# A nanobody against L-rhamnose mutarotase

This site on L-rhamnose mutarotase, from the Terrabacteria group, posed a problem of mixed chemistry. Aromatic and aliphatic side chains lay among acidic ones, so a nanobody had to cover greasy surface without leaving charged groups stripped of water and unpaired. All structures and outcomes described here were computed, not measured.

Target sequence: MERACFTFEIYPDKADEYKQRHDEIWPELVEAIEDAGLKNYSLFRRENQVTAYVECHPDIATAFDKIGATEVNERWSKWFEDVILSLVDDNGDLYWADEVWHLD

Starting nanobody: EVQLVESGGGLVQPGGSLRLSCAASGFNFKHSIMSWVRQAPGKGLEWVATIGMSGSLKYYVDSVKGRFTISRDNAKKSLYLQMNSLRAEDTAVYYCARNKYHFFFGIKPHDFAHRGQGTLVTVSS

Predicted complex (target, then binder):
Amino acid sequence: MERACFTFEIYPDKADEYKQRHDEIWPELVEAIEDAGLKNYSLFRRENQVTAYVECHPDIATAFDKIGATEVNERWSKWFEDVILSLVDDNGDLYWADEVWHLD
Amino acid sequence: EVQLVESGGGLVQPGGSLRLSCAASGFNFKHSIMSWVRQAPGKGLEWVATIGMSGSLKYYVDSVKGRFTISRDNAKKSLYLQMNSLRAEDTAVYYCARNKYHFFFGIKPHDFAHRGQGTLVTVSS
């Protein structure tokens, strides 16, 4: 298992919409997330910055490949194009956070 | 700085084989989706193949299916393209490319953040 953490920004006036769309998450997407091996998936927001935390089974590469290849994830992502201000840095990378400490 | 350095190009006869390599540095290779693209003389860029982060998901343009195999070695930060049964129409400059993330966990096909300088493959009698 590997822990993934990355951040991104939403439009400042879209926080309620961001939450509402997740509250109404599609059942097909929930299934795809579970089948990919994503567990304990949390989204934290401070102002317009969102921090994503998720536990990947067996690892990040395998789980991200699985969910990223699904048609439902693509539809979900397109659904959010009017909410997400900035997903990636200038290099096209997610804003990964390093795990610097962990306690079981 | 991101660097992608292709090698292994050359002159080969029709029906021959070549193995292309790409040495990567300056980015998180194991968490990057990687592709090969090519440009034939006088043509635009053509997507050839894409490989997922783990190396188990592989996608190919129809014209190379069954002949080309994309692979990666995350420990060596290297991307490969094994090209078998080469044809004249495979003549091109081949580029190693890193895909951009465009949405949650996923990429938009054929959209690349970085591309190397390329390696020339010539298939001729």
């Amino acid at each position: 298992m590997e822990r993934a953490c990355f951040t991104f920004e939403i439009y400042p006036d879209k926080a309620d919409e961001y939450k509402q769309r997740h509250d109404e998450i599609w059942p097909e997407l929930v299934e795809a997330i579970e089948d990919a091996g994503l567990k304990n998936y949390s989204l934290f927001r401070r102002e317009n910055q969102v921090t994503a935390y998720v536990e990947c089974h067996p690892d990040i590469a395998t789980a991200f490949d699985k969910i990223g290849a699904t048609e439902v994830n693509e539809r979900w992502s397109k659904w959010f194009e009017d909410v997400i201000l900035s997903l990636v840095d200038d290099n096209g990378d997610l804003y990964w956070a390093d795990e610097v400490w962990h306690l079981d | 700085e991101v660097q992608l350095v292709e090698s292994g190009g050359g002159l080969v006869q029709p029906g021959g084989s070549l193995r292309l390599s790409c040495a990567a540095s300056g980015f998180n290779f194991k968490h990057s989706i990687m592709s090969w693209v090519r440009q034939a003389p006088g043509k635009g860029l053509e997507w050839v193949a894409t490989i997922g982060m783990s190396g188990s998901l592989k996608y190919y343009v129809d014209s190379v299916k069954g002949r080309f195999t994309i692979s990666r070695d995350n420990a060596k930060k290297s991307l490969y393209l094994q090209m078998n049964s080469l044809r004249a129409e495979d003549t091109a400059v081949y580029y190693c490319a890193r895909n951009k993330y465009h949405f949650f966990f996923g990429i938009k096909p054929h959209d690349f953040a970085h591309r190397g300088q390329g390696t020339l493959v010539t298939v001729s009698s």

Residues are numbered sequentially along each chain, not by an antibody scheme. Initially, CDR1 touched the target's Ile60 and Trp96, CDR2 lay along the helix bearing Asp65, and CDR3 reached both a hydrophobic patch and the loop around Asp93. Each step was made on the working design, the best so far, and compared with it.

## The Asp65 helix and the Asp93 loop

Step 1 changed Ser54 to Ala in CDR2, and the mutant was predicted to bind about as well as the working design. Alanine kept the packing on the target's Ala61 and the backbone hydrogen bond to Asp65, losing only the hydroxyl's bond to that aspartate. That bond apparently added little on balance. The serine stayed.

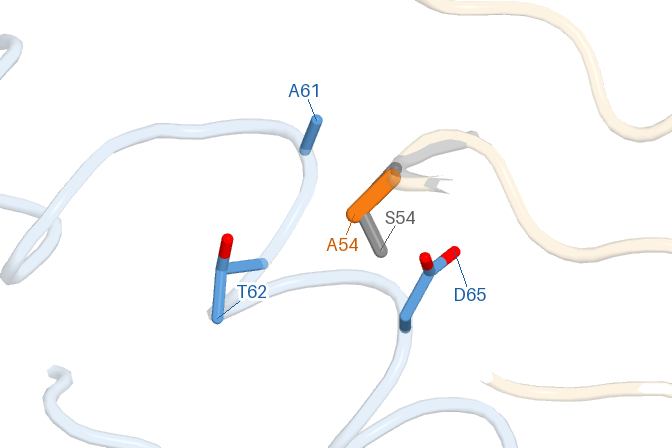
Ser54 to Ala beside Ala61, Thr62 and Asp65, with the old side chain gray, the new one orange and target residues blue. The close-ups each come from a single predicted structure, whose polar contacts are dashed; the text counts only contacts that most of the models share.

Step 2 combined Ser54 to Lys with Arg98 to Tyr in CDR3, and the modelled complex weakened greatly. No reliable pose emerged, so the new contacts could not be read. Arg98 had formed a salt bridge with the target's Asp93, which tyrosine cannot do, but either mutation could have been responsible.

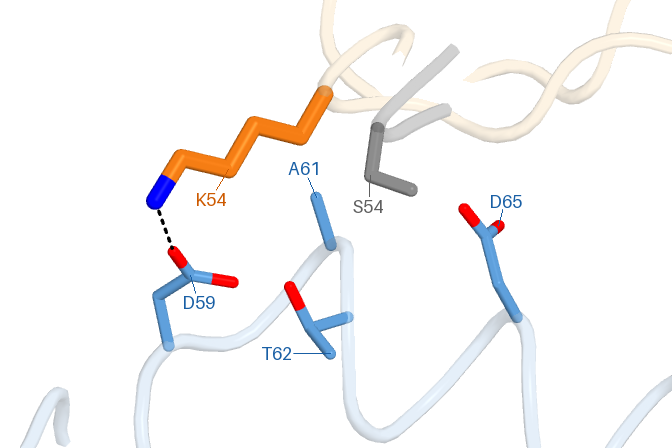
Ser54 to Lys, with target residues Asp59, Ala61, Thr62 and Asp65.

Introduced alone in step 3, Arg98 to Phe was a large setback for predicted binding. The ring rested on the target's Asn91 but replaced neither arginine's hydrogen bond to that residue's backbone nor the Asp93 salt bridge. The pose shifted, and the binder's Lys100 and Tyr101 lost their hold on the same loop, despite new contacts elsewhere. I inferred that arginine anchored this side of the interface.

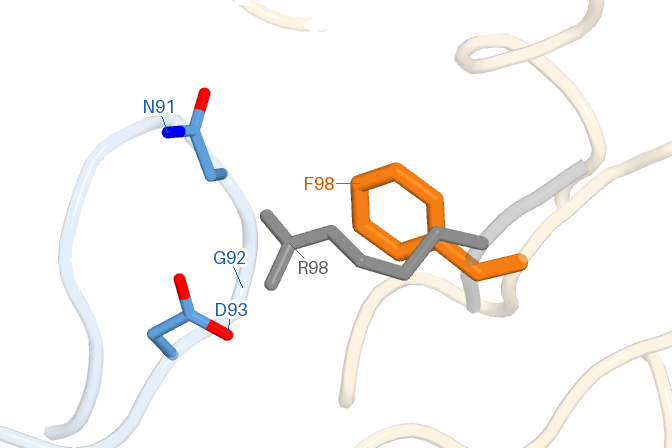
Arg98 to Phe, with target residues Asn91, Gly92 and Asp93.

## CDR2 and the tip of CDR3

Step 4 paired Met53 to Leu in CDR2 with Phe103 to His in CDR3, and the computed effect on binding was a reduction. Leucine kept methionine's contacts with the target's Ala61, Phe64 and Asp65. Histidine stayed against Ser77 but traded packing on Glu74 for a hydrogen bond to Asn73, while the binder's His31 left Ile60. The cost could not be assigned to either mutation.

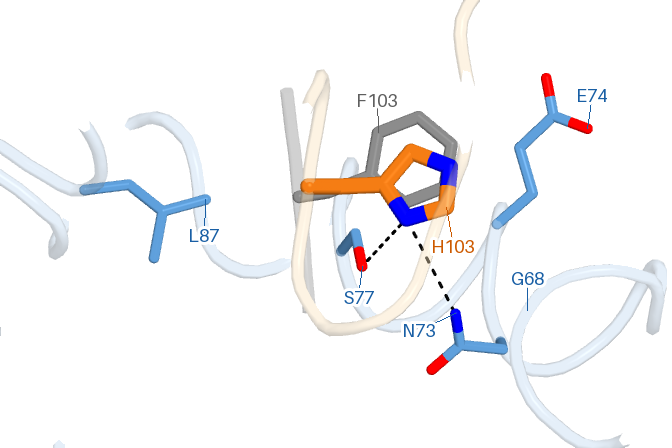
Phe103 to His, with target residues Gly68, Asn73, Glu74, Ser77 and Leu87.

The verdict on step 5, Gly55 to His in CDR2, was poorer predicted binding. Glycine had only grazed the target's Asp65, histidine found no lasting partner, and the binder's Phe105 lost contact with Leu38. Perhaps the loop needed glycine's backbone freedom, though the contacts did not settle this.

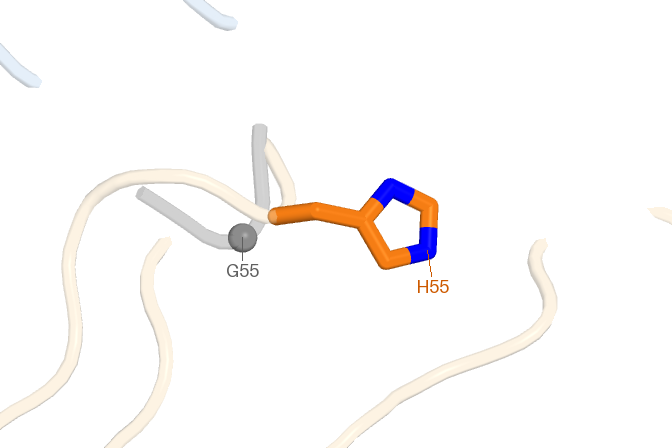
Gly55 to His, with no target residue near enough to draw.

In step 6, the Ser54 to Trp mutant was expected to bind far less avidly than the working design. It could not be placed on the target with any confidence. Serine had sat directly against the target's Ala61 and Asp65, so the likeliest reading was that an indole had no room there.

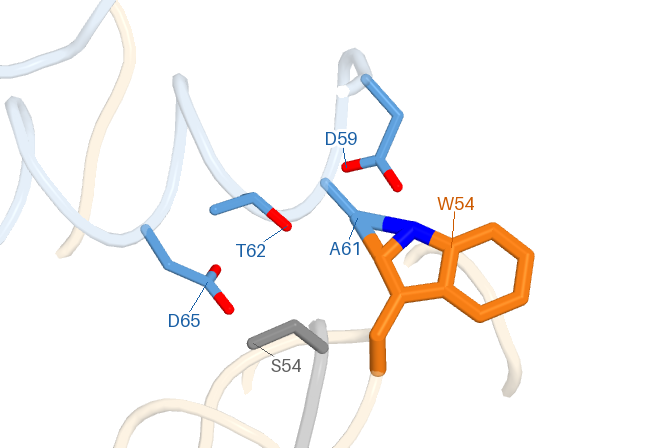
Ser54 to Trp, with target residues Asp59, Ala61, Thr62 and Asp65.

With Phe105 to Tyr in CDR3, step 7, the modelled complex weakened. Phenylalanine had nestled among the target's Phe6, Leu38, Tyr41, Phe64 and Ile67, whereas tyrosine merely brushed Gly68, Asn73 and Glu74. The binder's Phe103 also lost its packing on Glu74 and Ser77. Burying an unpaired hydroxyl is costly, which probably drove the ring from its hydrophobic seat.

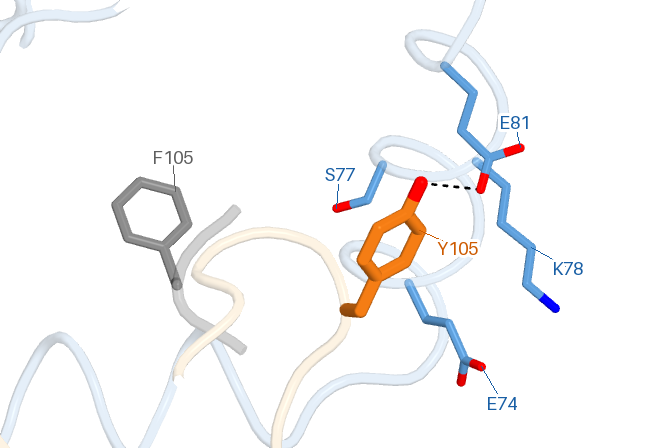
Phe105 to Tyr, with the old binder laid onto the new pose beside target residues Glu74, Ser77, Lys78 and Glu81.

Step 8 introduced Tyr101 to Arg in CDR3, a roughly neutral change for predicted binding that was not kept. Arginine preserved both the backbone hydrogen bond with the target's Gly92 and the packing on Leu94, although the binder's Phe104 lost its bond to Asn73. An aromatic ring seemed unnecessary at this position.

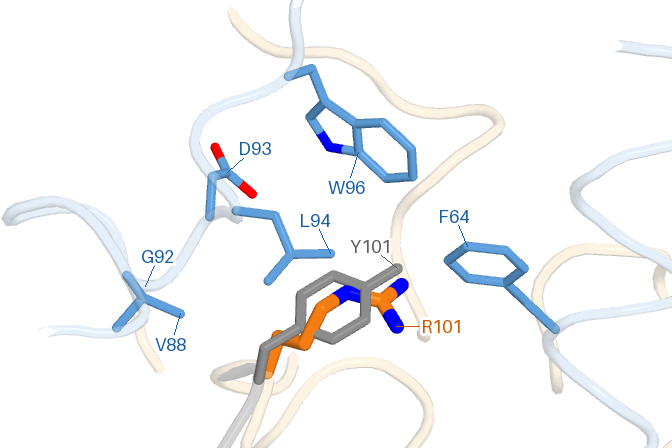
Tyr101 to Arg, with target residues Phe64, Val88, Gly92, Asp93, Leu94 and Trp96.

The effect of Met53 to Phe in step 9 was a reduction in computed binding. The ring retained methionine's contacts with the target's Ala61, Phe64 and Asp65 and added packing on the aspartate, so no lost contact explained it. A flexible side chain may simply have fitted the helix better than a rigid one.

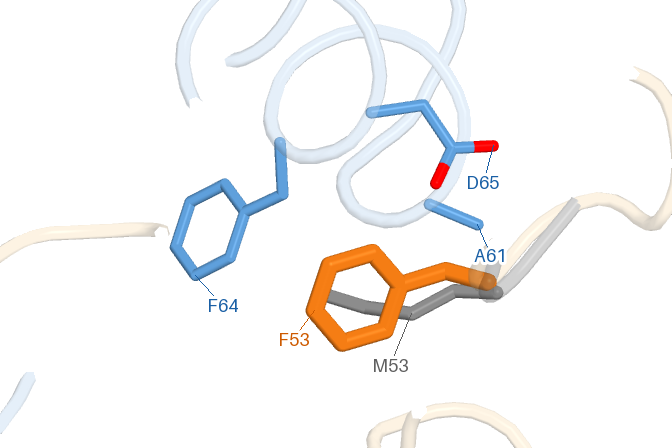
Met53 to Phe, with target residues Ala61, Phe64 and Asp65.

## The edges of the site

Step 10 brought together His31 to Tyr in CDR1 and Lys108 to Arg in CDR3, and the upshot was improved predicted binding. Tyrosine lay on the target's Ile60 and Trp96, as histidine had. Arginine formed a salt bridge with Glu81, where lysine had lacked a steady partner. The binder's Val2 and Asn28 also reached Asn91 and Asp93, respectively, while its Lys100 and Tyr101 let go of Gly92. The salt bridge was an attractive explanation, but neither mutation was tested alone. Both entered the working design.

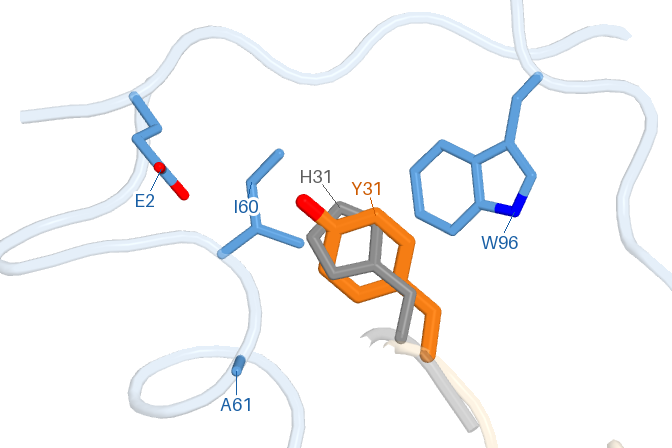
His31 to Tyr, with target residues Glu2, Ile60, Ala61 and Trp96.

Step 11 repeated Ser54 to Ala on this background, and the mutant was predicted to bind more avidly, so it was carried forward. Again the hydroxyl's bond to the target's Asp65 disappeared while the backbone bond and Ala61 packing survived. The binder's Phe103 also lost a contact with Trp76. None of this explained the gain, but the contrast with step 1 suggested that a mutation's value depended on the rest of the binder.

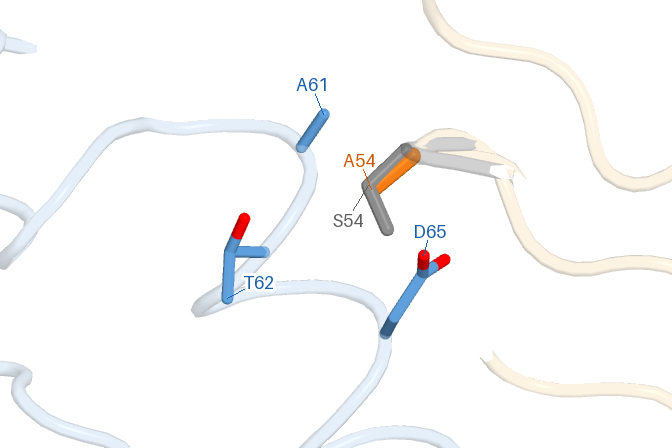
Ser54 to Ala, with target residues Ala61, Thr62 and Asp65.

## In and around the hydrophobic patch

After Phe104 to Leu in CDR3, step 12, the modelled complex held about as well as before. Phenylalanine had by now shifted from its starting contacts to lie among the target's Leu29, Ile33, Tyr41 and Trp76. Leucine kept all but Ile33, preserved the backbone bond to Asn73 and packed on that residue too. Hydrophobic bulk seemed to matter more than aromaticity, and Phe104 remained.

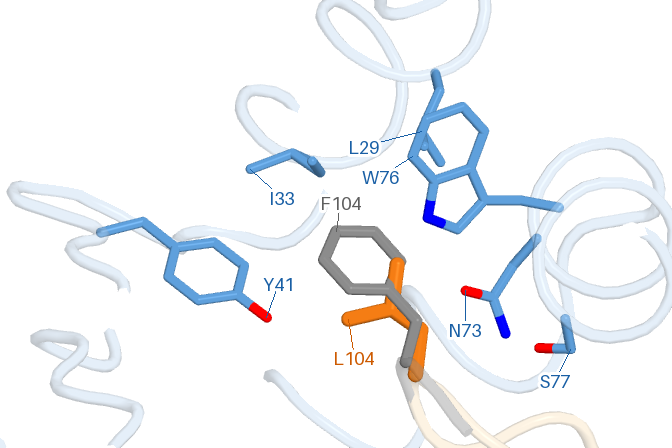
Phe104 to Leu, with target residues Leu29, Ile33, Tyr41, Asn73, Trp76 and Ser77.

Introduced in step 13, Tyr101 to Val improved predicted binding and joined the working design. Valine touched the target's Val88 and Leu94, just as tyrosine had. Nearby, the binder's Phe104 gained Ile67, and its Phe105 exchanged Tyr41 for Leu94. Since the long arginine had brought no benefit earlier, a compact side chain may have helped the neighbouring rings settle.

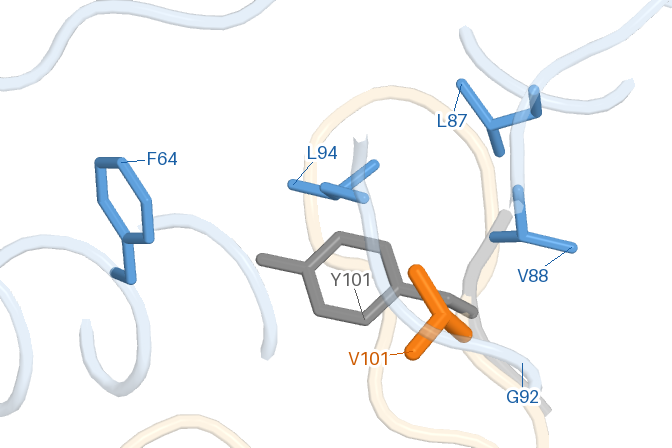
Tyr101 to Val, with target residues Phe64, Leu87, Val88, Gly92 and Leu94.

In step 14, His102 to Ile in CDR3 reduced computed binding relative to the working design. Both residues only skimmed the target's Ser77 and Leu87, and the one contact lost was elsewhere, between the binder's Ala54 and the target's Thr62. The local contacts offered no explanation, although an effect on loop shape was possible.

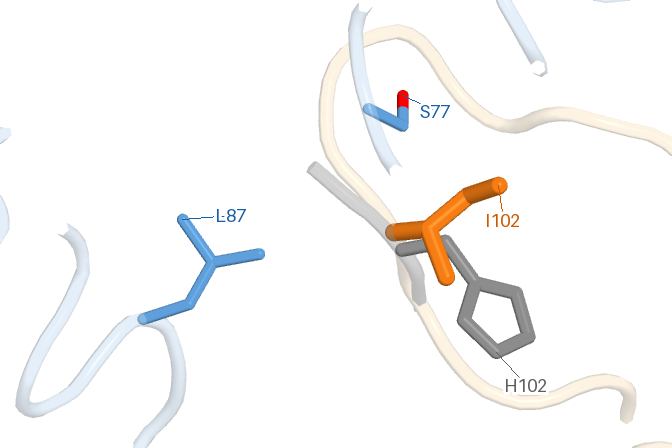
His102 to Ile, with target residues Ser77 and Leu87.

## The helix face from Ala61 to Ala69

Step 15 made two CDR2 mutations, Met53 to Gly and Tyr59 to Phe, and the result was far poorer predicted binding. Glycine kept the backbone bond to the target's Asp65 but gave up packing on Ala61, Phe64 and Asp65. Either ring at position 59 scarcely reached Ala69. I suspected the loss of methionine's packing, though the pairing left that unproven.

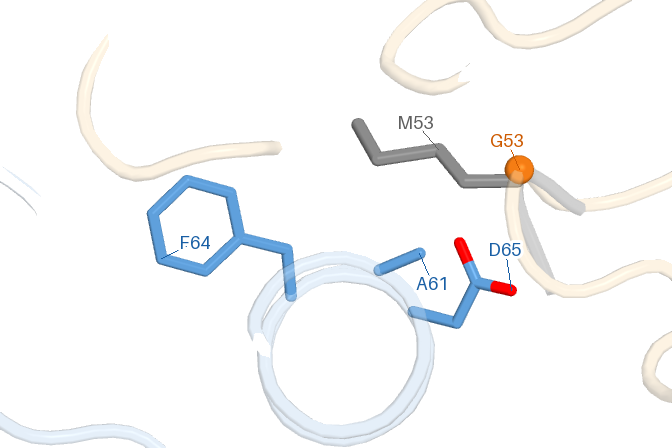
Met53 to Gly, with target residues Ala61, Phe64 and Asp65.

The Ile107 to His mutant of step 16 was expected to bind less avidly than the working design. This CDR3 isoleucine had spread across the target's Asp65, Gly68 and Ala69. Histidine kept only the packing and backbone hydrogen bond at Gly68. Glycine and alanine leave a shallow surface on a helix, which a branched aliphatic group probably covered better than a polar ring.

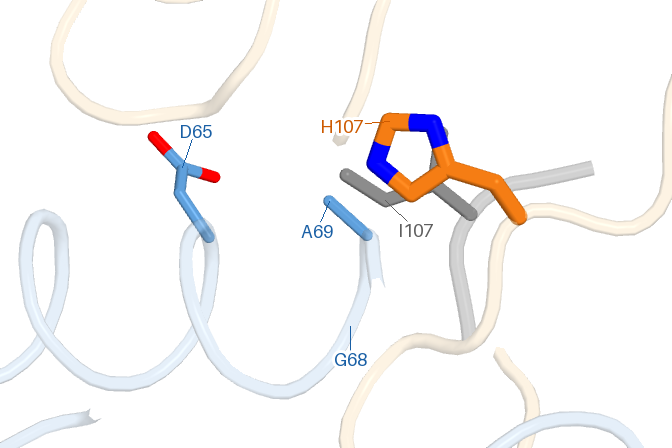
Ile107 to His, with target residues Asp65, Gly68 and Ala69.

With Ala54 to Thr and Ile107 to Gln in step 17, the modelled complex weakened. Threonine kept alanine's contacts and added a hydrogen bond to the target's Asp65. Glutamine retained the backbone bond to Gly68 but none of isoleucine's packing. The binder's Phe104 also lost Leu29 and Trp76, and its Phe105 lost Phe6. This echoed the polar replacement in step 16, although threonine may have contributed.

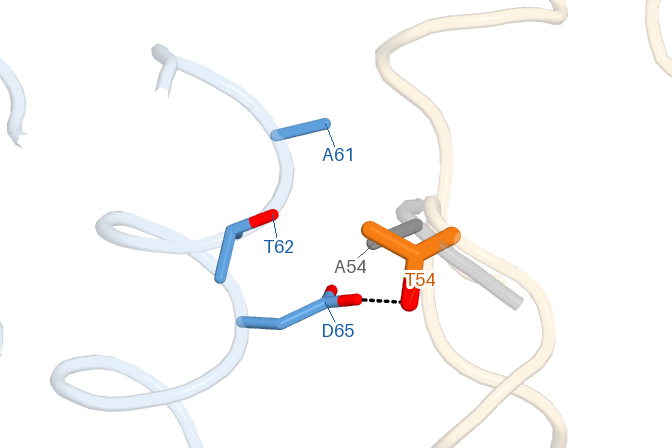
Ala54 to Thr, with target residues Ala61, Thr62 and Asp65.

## The interface as a whole

The best design came from step 13 and carried His31 to Tyr, Ser54 to Ala, Tyr101 to Val and Lys108 to Arg. It was predicted to bind far better than the starting nanobody, with a confidently modelled interface.

Final sequence: EVQLVESGGGLVQPGGSLRLSCAASGFNFKYSIMSWVRQAPGKGLEWVATIGMAGSLKYYVDSVKGRFTISRDNAKKSLYLQMNSLRAEDTAVYYCARNKVHFFFGIRPHDFAHRGQGTLVTVSS

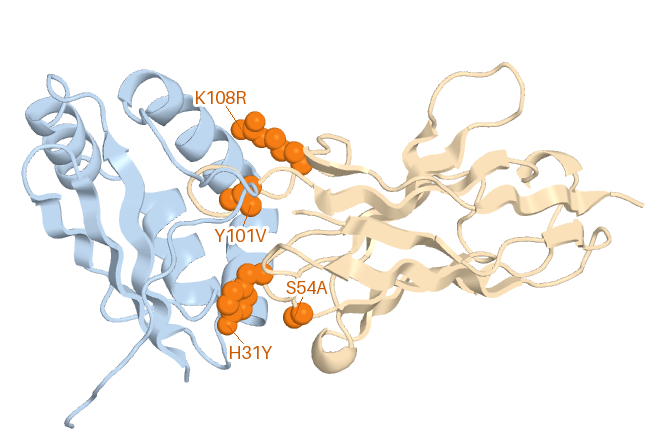
The final complex, with the target pale blue, the binder pale orange and side chains that differ from the start as orange spheres.

The predictions favored a hydrophobic CDR3 tip, with Phe103, Phe104 and Phe105 against the target's aromatic and aliphatic residues, leucine tolerated at 104, and a compact valine at 101. Positive charges flanked this core in the final model: the binder's Arg98 paired with Asp93, and its Arg108 with Glu74 and Glu81. The benefit of Arg108 was never separated from that of Tyr31, which lay on the target's Ile60 and Trp96.

Along the Asp65 helix, the predictions favored flexible methionine at binder position 53, small alanine at 54, glycine at 55 and aliphatic isoleucine at 107. They argued against removing the charge at 98, adding a hydroxyl at 105, placing an aromatic ring at 53 or 54, making 107 polar, or replacing His102 with isoleucine. Overall, the modelled target preferred snug nonpolar packing and backbone hydrogen bonds, with arginines meeting the acids at its edges.